User: The target is a DUF1801 domain-containing protein from a Gemmatimonadota bacterium.

Target: MYGSPPKTFDELIAPFDPETRETAEWLRTLILESFPHLEEGIYGGVKLANALYSVDSPNSVVLGIQPTEGLVKLFIHDPEHLGRSSFKLEGRGKHMRHIKFTAPPDERRDELVELMRIPVERRS

Starting 66-residue minibinder: DEERVERVIEALSEKFEDFFSEWFLDILIDAVSDFIEEQLDDNGLDEETVYELASEYFENVYEQLQ

Modelled complex:
């Protein structure tokens, strides 16, 4: 099934179940409230669309939100500078890792903000 | 086998580092990592075959983004 690539965050998350949409919206709100200087862009075409957060898109991406079936991936740039974290950082890429969320991590909000702050400050 | 998976991923990264931005290449690697592991470990395909399958996917994505 081919549609048009999503152009907004609402379009990005619309195909997914309510729990996934809620988690993605929670993460988006956290990012934009914590780091209001970041620019949001929707990239990746129909199949791999992400919400990307950058200082100057696309050259300075620091965070990304990718909704998937049943979970949301939060991508975090510069994993070698993140130190030890209680979040499970996954992925095999050279420049990003991700954290999987099946629900909003309300009780770990402050810890997550401090983790995200590392790459945001390095690239700001 | 972790070493075979890592070799295939490194070959893909090297081939495509000039096709995509750093962040998008990592998105693509993430998208195919489970496929690579499954084909090598569970389905017994060799590294060259799995590399070629993933390479065709990356090339198709590149063409769609042009």
């Amino acid at each position: 099934m081919y549609g048009s690539p999503p152009k907004t965050f609402d379009e990005l998350i619309a195909p997914f179940d309510p729990e996934t949409r809620e988690t993605a919206e929670w993460l988006r709100t956290l990012i934009l409230e914590s780091f209001p200087h970041l620019e949001e862009g929707i990239y990746g075409g129909v199949k791999l669309a992400n919400a990307l957060y950058s200082v100057d898109s696309p050259n300075s991406v620091v965070l990304g939100i990718q909704p998937t079936e049943g979970l949301v991936k939060l991508f975090i740039h510069d994993p070698e500078h993140l130190g030890r974290s209680s979040f499970k950082l996954e992925g095999r890429g050279k420049h990003m890792r991700h954290i999987k969320f099946t629900a909003p991590p309300d009780e770990r909000r402050d810890e997550l903000v401090e983790l995200m702050r590392i790459p945001v400050e390095r690239r700001s | 086998d972790e070493e075979r998976v890592e070799r295939v991923i490194e070959a893909l990264s090297e081939k495509f580092e000039d096709f995509f931005s750093e962040w998008f290449l990592d998105i693509l690697i993430d998208a195919v990592s489970d496929f690579i592991e499954e084909q090598l470990d569970d389905n017994g395909l060799d590294e060259e075959t799995v590399y070629e399958l993933a390479s065709e996917y990356f090339e198709n994505v590149y063409e769609q983004l042009q």

How does the binder sit?

Model: Mostly on its second helix. Trp23, Phe24, Ile27 and Leu28 cover a hydrophobic patch including target Leu48, Leu52, Val61, Phe75 and Met96. Binder Asp26 hydrogen-bonds to the target backbone from Lys94 to Met96, and Asp30 forms a salt bridge with target Lys73. Binder Glu2, Val5, Ile9, Ile29 and Glu37 surround target Arg92. All structures and outcomes here are computed, with no experiment behind them.

User: What does S33A do?

Model: Computed binding holds about level. In helix 2, Ser33 grazes target Arg92, while alanine rests against it without evident benefit. The start remains the running best.

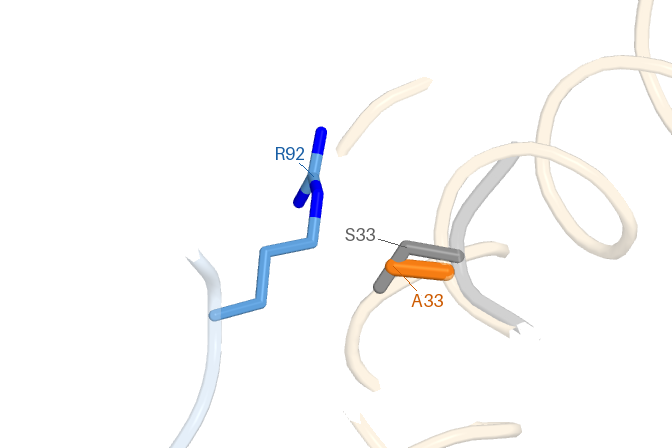
S33A beside target Arg92, with the old side chain gray, the new one orange and target residues blue. These views use one predicted model apiece and draw its polar contacts as dashes; a bond that most other predictions lack is treated as absent in the text.

User: And I9D+E22Q+Y57L?

Model: This candidate is predicted to destabilize the complex greatly, leaving no reliable pose. Originally, Ile9 meets target Arg92, Glu22 meets target His95, and Tyr57 brushes target Leu48. A charge at position 9 may spoil helix 1's packing, but no mutation is isolated.

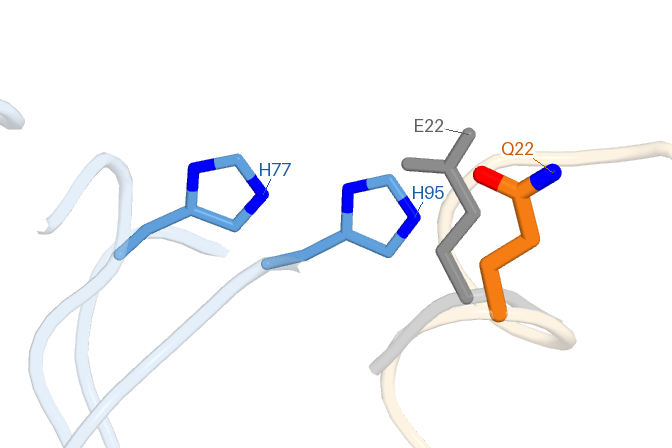
E22Q near target His77 and His95.

User: What about D26S+L28S+Y57K?

Model: Computed binding drops sharply, and the binder cannot be placed with confidence. Serine may leave target Leu48 without Leu28's nonpolar cover, though Asp26's hold on the target loop and Tyr57 in helix 3 are also at stake.

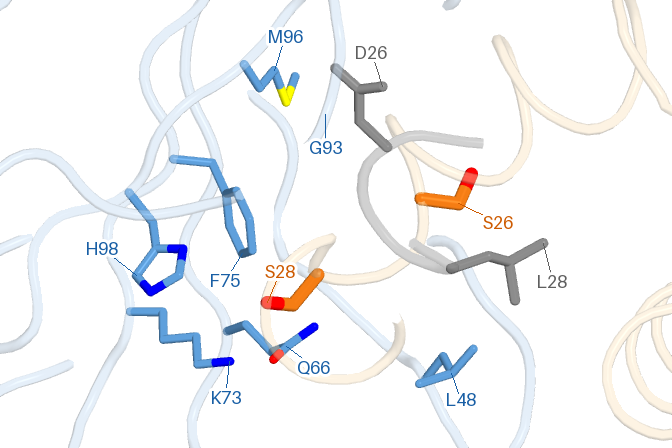
D26S+L28S overlaid on the earlier pose, near target Leu48, Phe75 and Met96.

User: How does S13E fare?

Model: It is predicted to stabilize the complex and becomes the running best. Ser13 in helix 1 hardly reaches target Lys94, whereas glutamate lies against it, plausibly helped by its length and opposite charge. Binder Glu22 also gains a hydrogen bond to target His95.

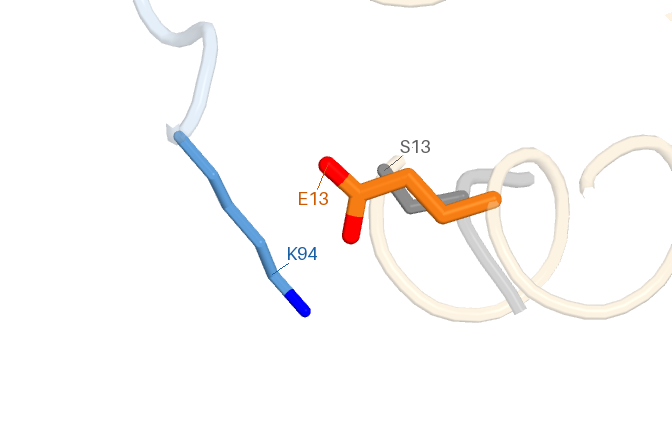
S13E beside target Lys94.

User: What if E10R+F24L+Y57K is added?

Model: Computed binding goes far down. Phe24 covers target Tyr43, Gly44 and Leu48, while leucine keeps no lasting contact, and neither do Arg10 or Lys57. Losing the aromatic ring is a likely but unisolated cause, and a new salt bridge from binder Glu6 to target Arg92 does not compensate.

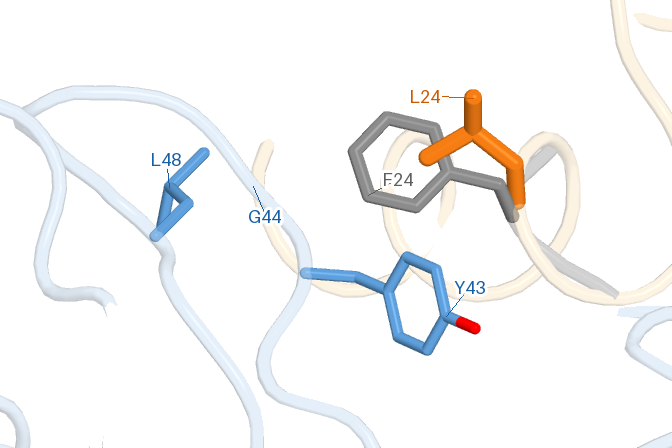
F24L near target Tyr43, Gly44 and Leu48.

User: And D26E alone?

Model: It is predicted to destabilize the complex strongly. Glutamate keeps the hydrogen bonds to the target backbone, but binder Phe24 and Ile27 lose target Leu48, and Ile29 loses target Arg92. The extra methylene may push helix 2 away, even though binder Tyr57 now meets that leucine.

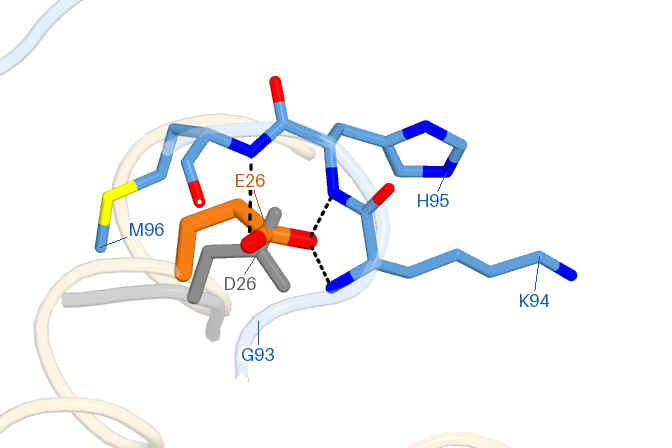
D26E beside target Gly93 through Met96.

User: What comes of A11R+D26S+Q64E?

Model: Computed binding goes up substantially, making this the running best, with S13E retained. Ser26 preserves aspartate's backbone hydrogen bonds, and binder Ile29 gains target Gly93, suggesting a closer fit. In helix 3, Gln64 only skims the target, whereas Glu64 settles on target Gly45 and Val46 and hydrogen-bonds to the latter's backbone. Position 11 has no steady contact either way. The gain belongs to the combination, although it shows that serine can work at 26 in different company.

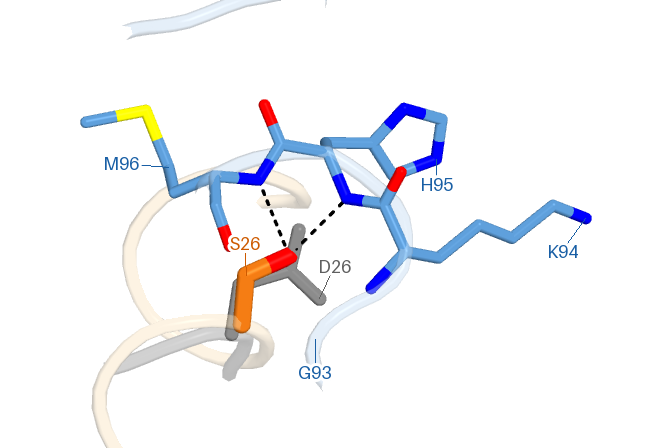
D26S beside target Gly93 through Met96.

User: How about E22D+I27M+Y62R?

Model: Severe destabilization is predicted, with no dependable pose. Ile27 fits against target Leu48, Asn50 and Phe75, where a longer, flexible methionine may sit poorly. Glu22, on target His95, and Tyr62, off the interface, change too.

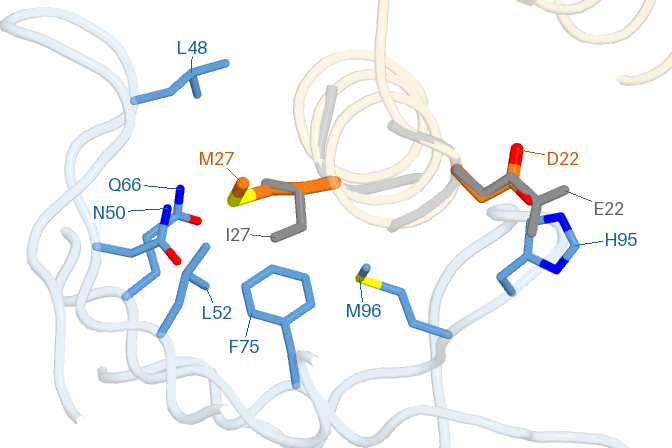
I27M+E22D near target Leu48, Phe75 and His95.

User: And E22D+I27M+N43P?

Model: Computed binding again plunges, and no convincing pose emerges. Binder Asn43 has no steady target contact, but proline could disturb helix 2. The two shared mutations are suspects, without proof against either.

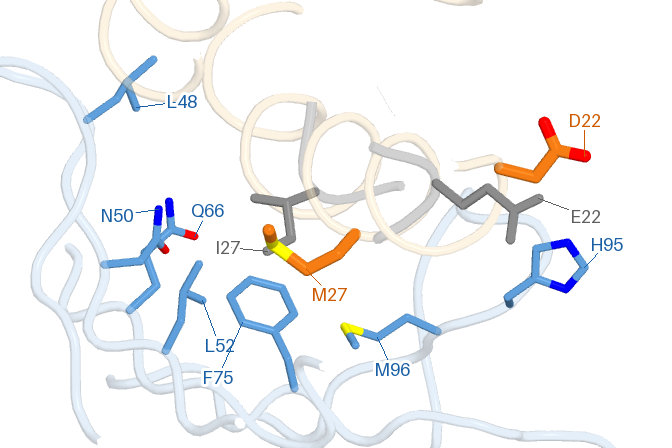
I27M+E22D with target Asn50, Phe75 and His95.

User: What does S26E+D30N+L65Q do?

Model: It is predicted to destabilize the complex heavily, leaving the pose uncertain. Glutamate at 26 is already unfavorable, Asn30 lacks the charge that pairs with target Lys73, and Gln65 puts a polar group where leucine meets target Tyr43 and Gly44. Each could contribute.

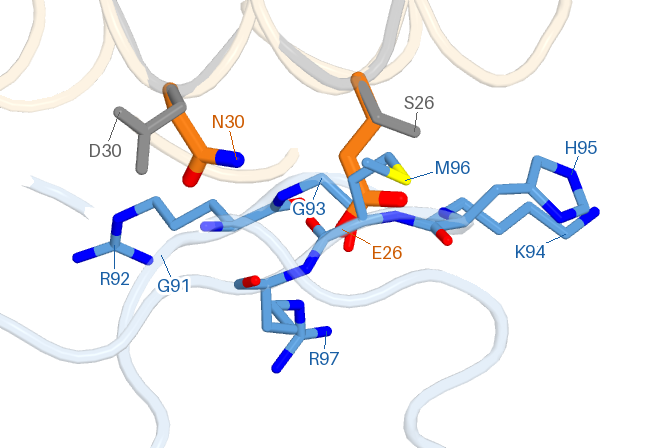
S26E+D30N overlaid on the earlier pose, beside target Gly91 through Arg97.

User: What about E22D by itself?

Model: Computed binding is essentially unchanged, so the running best keeps Glu22. The shorter acid still rests on target His95. That points toward I27M in the two candidates sharing both mutations, though their third mutations may matter.

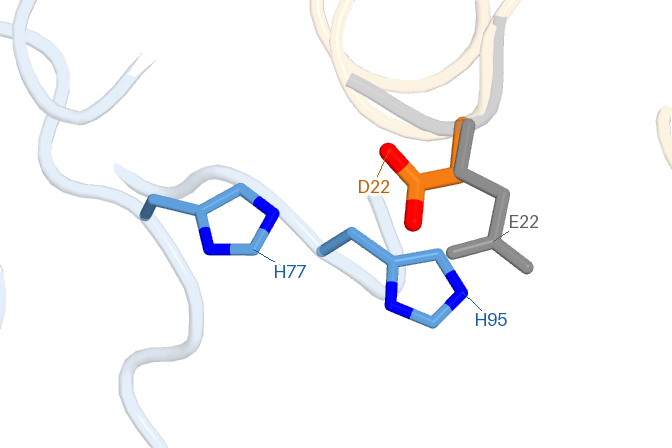
E22D near target His77 and His95.

User: And E22A+D30E+E64N?

Model: Computed binding goes down, and the pose shifts. Ala22 lets go of target His95. Glu30 leaves target Lys73 and Phe75 for the backbone of Arg92 and Gly93, while Asn64 bonds to target Gly44 instead of Val46. Binder Val5 and Ile9 also lose target Arg92. The new contacts apparently do not repay those lost.

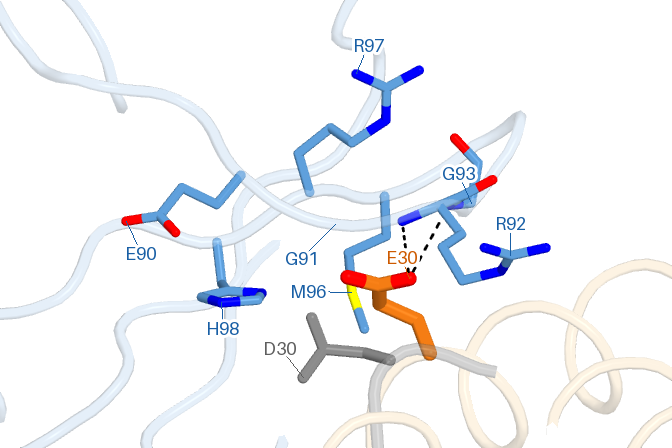
D30E near target Arg92, Gly93 and His98.

User: How does D46S do?

Model: It is predicted to destabilize the complex. Neither residue at this binder loop position steadily touches the target, so the contacts do not explain why.

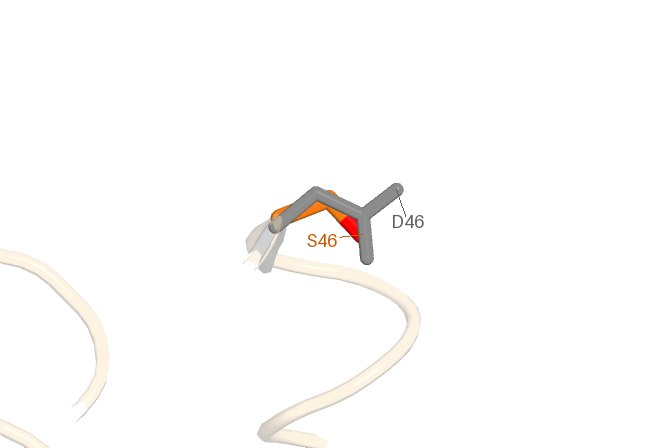
D46S, with no target residue close enough to draw.

User: What happens with S26I+I29S+Y57W?

Model: Computed binding falls steeply, without a trustworthy pose. Ile26 lacks a hydroxyl to offer the target backbone, and Ser29 removes bulk that lies against target Arg92 and Gly93. Both could loosen the hold on that loop, while the part played by Trp57 is unclear.

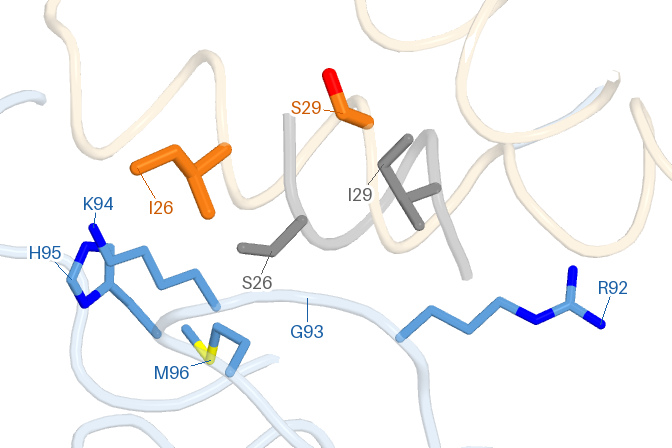
S26I+I29S beside target Arg92 through Met96.

User: And F24Q+S26E+D30N?

Model: The prediction is a much less stable complex with no settled placement. This candidate removes the ring on target Tyr43, lengthens position 26 and neutralizes the partner of target Lys73. Their effects cannot be separated.

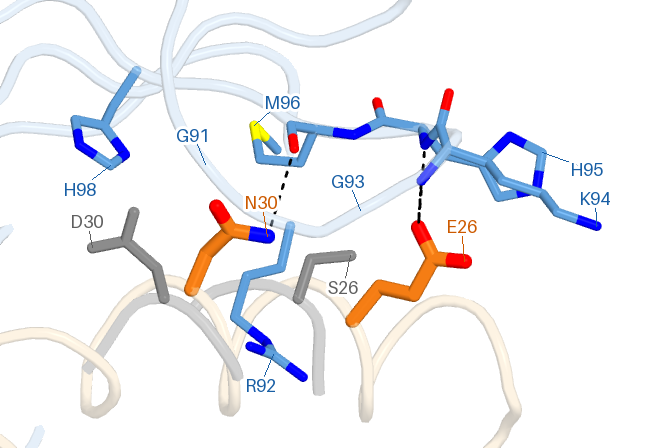
S26E+D30N near target Gly91 through Met96 and His98.

User: What about W23Y+S26W+Y57S?

Model: It is predicted to destabilize the complex greatly, and its pose is unresolved. Trp23 spans target Tyr43, Leu52, Val61 and Met96 and hydrogen-bonds to the backbone of target Pro58. Tyrosine may not match that reach, and Trp26 probably crowds the target loop. Ser57 also removes a ring from the interface's edge.

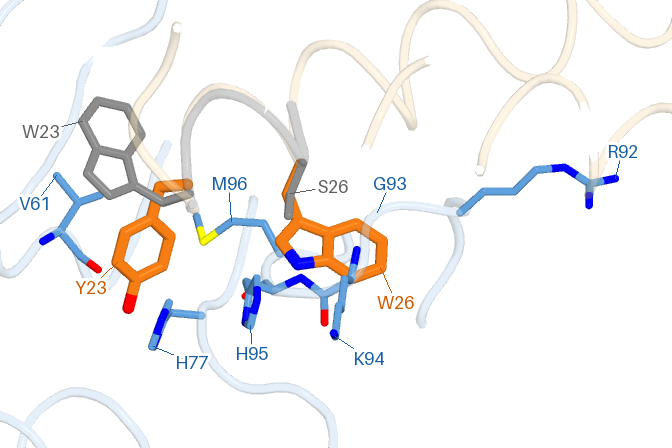
W23Y+S26W overlaid on the earlier pose, near target Val61, His95 and Met96.

User: Which design is best overall?

Model: The one carrying A11R+S13E+D26S+Q64E, with a confidently modelled interface and computed binding far above the start.

Final sequence: DEERVERVIERLEEKFEDFFSEWFLSILIDAVSDFIEEQLDDNGLDEETVYELASEYFENVYEELQ

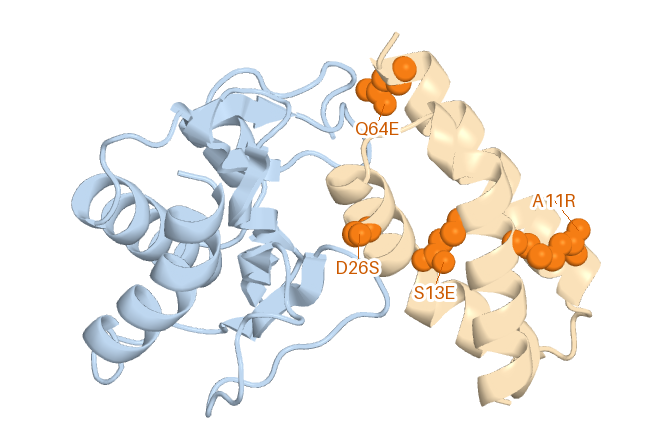
The final complex, with the target pale blue, the binder pale orange and mutated side chains as orange spheres.

User: What does this target want from a binder?

Model: The predictions favor a helix with aromatic Trp23 and Phe24 and aliphatic Ile27 and Leu28 on the target's hydrophobic patch. They favor a short hydrogen-bonding side chain at binder position 26, facing the backbone of target Lys94 to Met96, and aspartate at 30 for target Lys73 and His98.

Around that core, binder Val5, Ile9 and Ile29 flank target Arg92, while Glu2 and Glu37 pair with its charge. Binder Glu64 and Leu65 cover target Tyr43 through Val46. Glutamate is preferred to serine at binder position 13, and aspartate to serine at 46.

The predictions argue against glutamate at 26. More tentatively, since the evidence comes from combined mutations, they discourage other bulky residues there, methionine at 27, polar replacements for the hydrophobic contacts, and changes to Trp23, Phe24, Asp30 or Tyr57.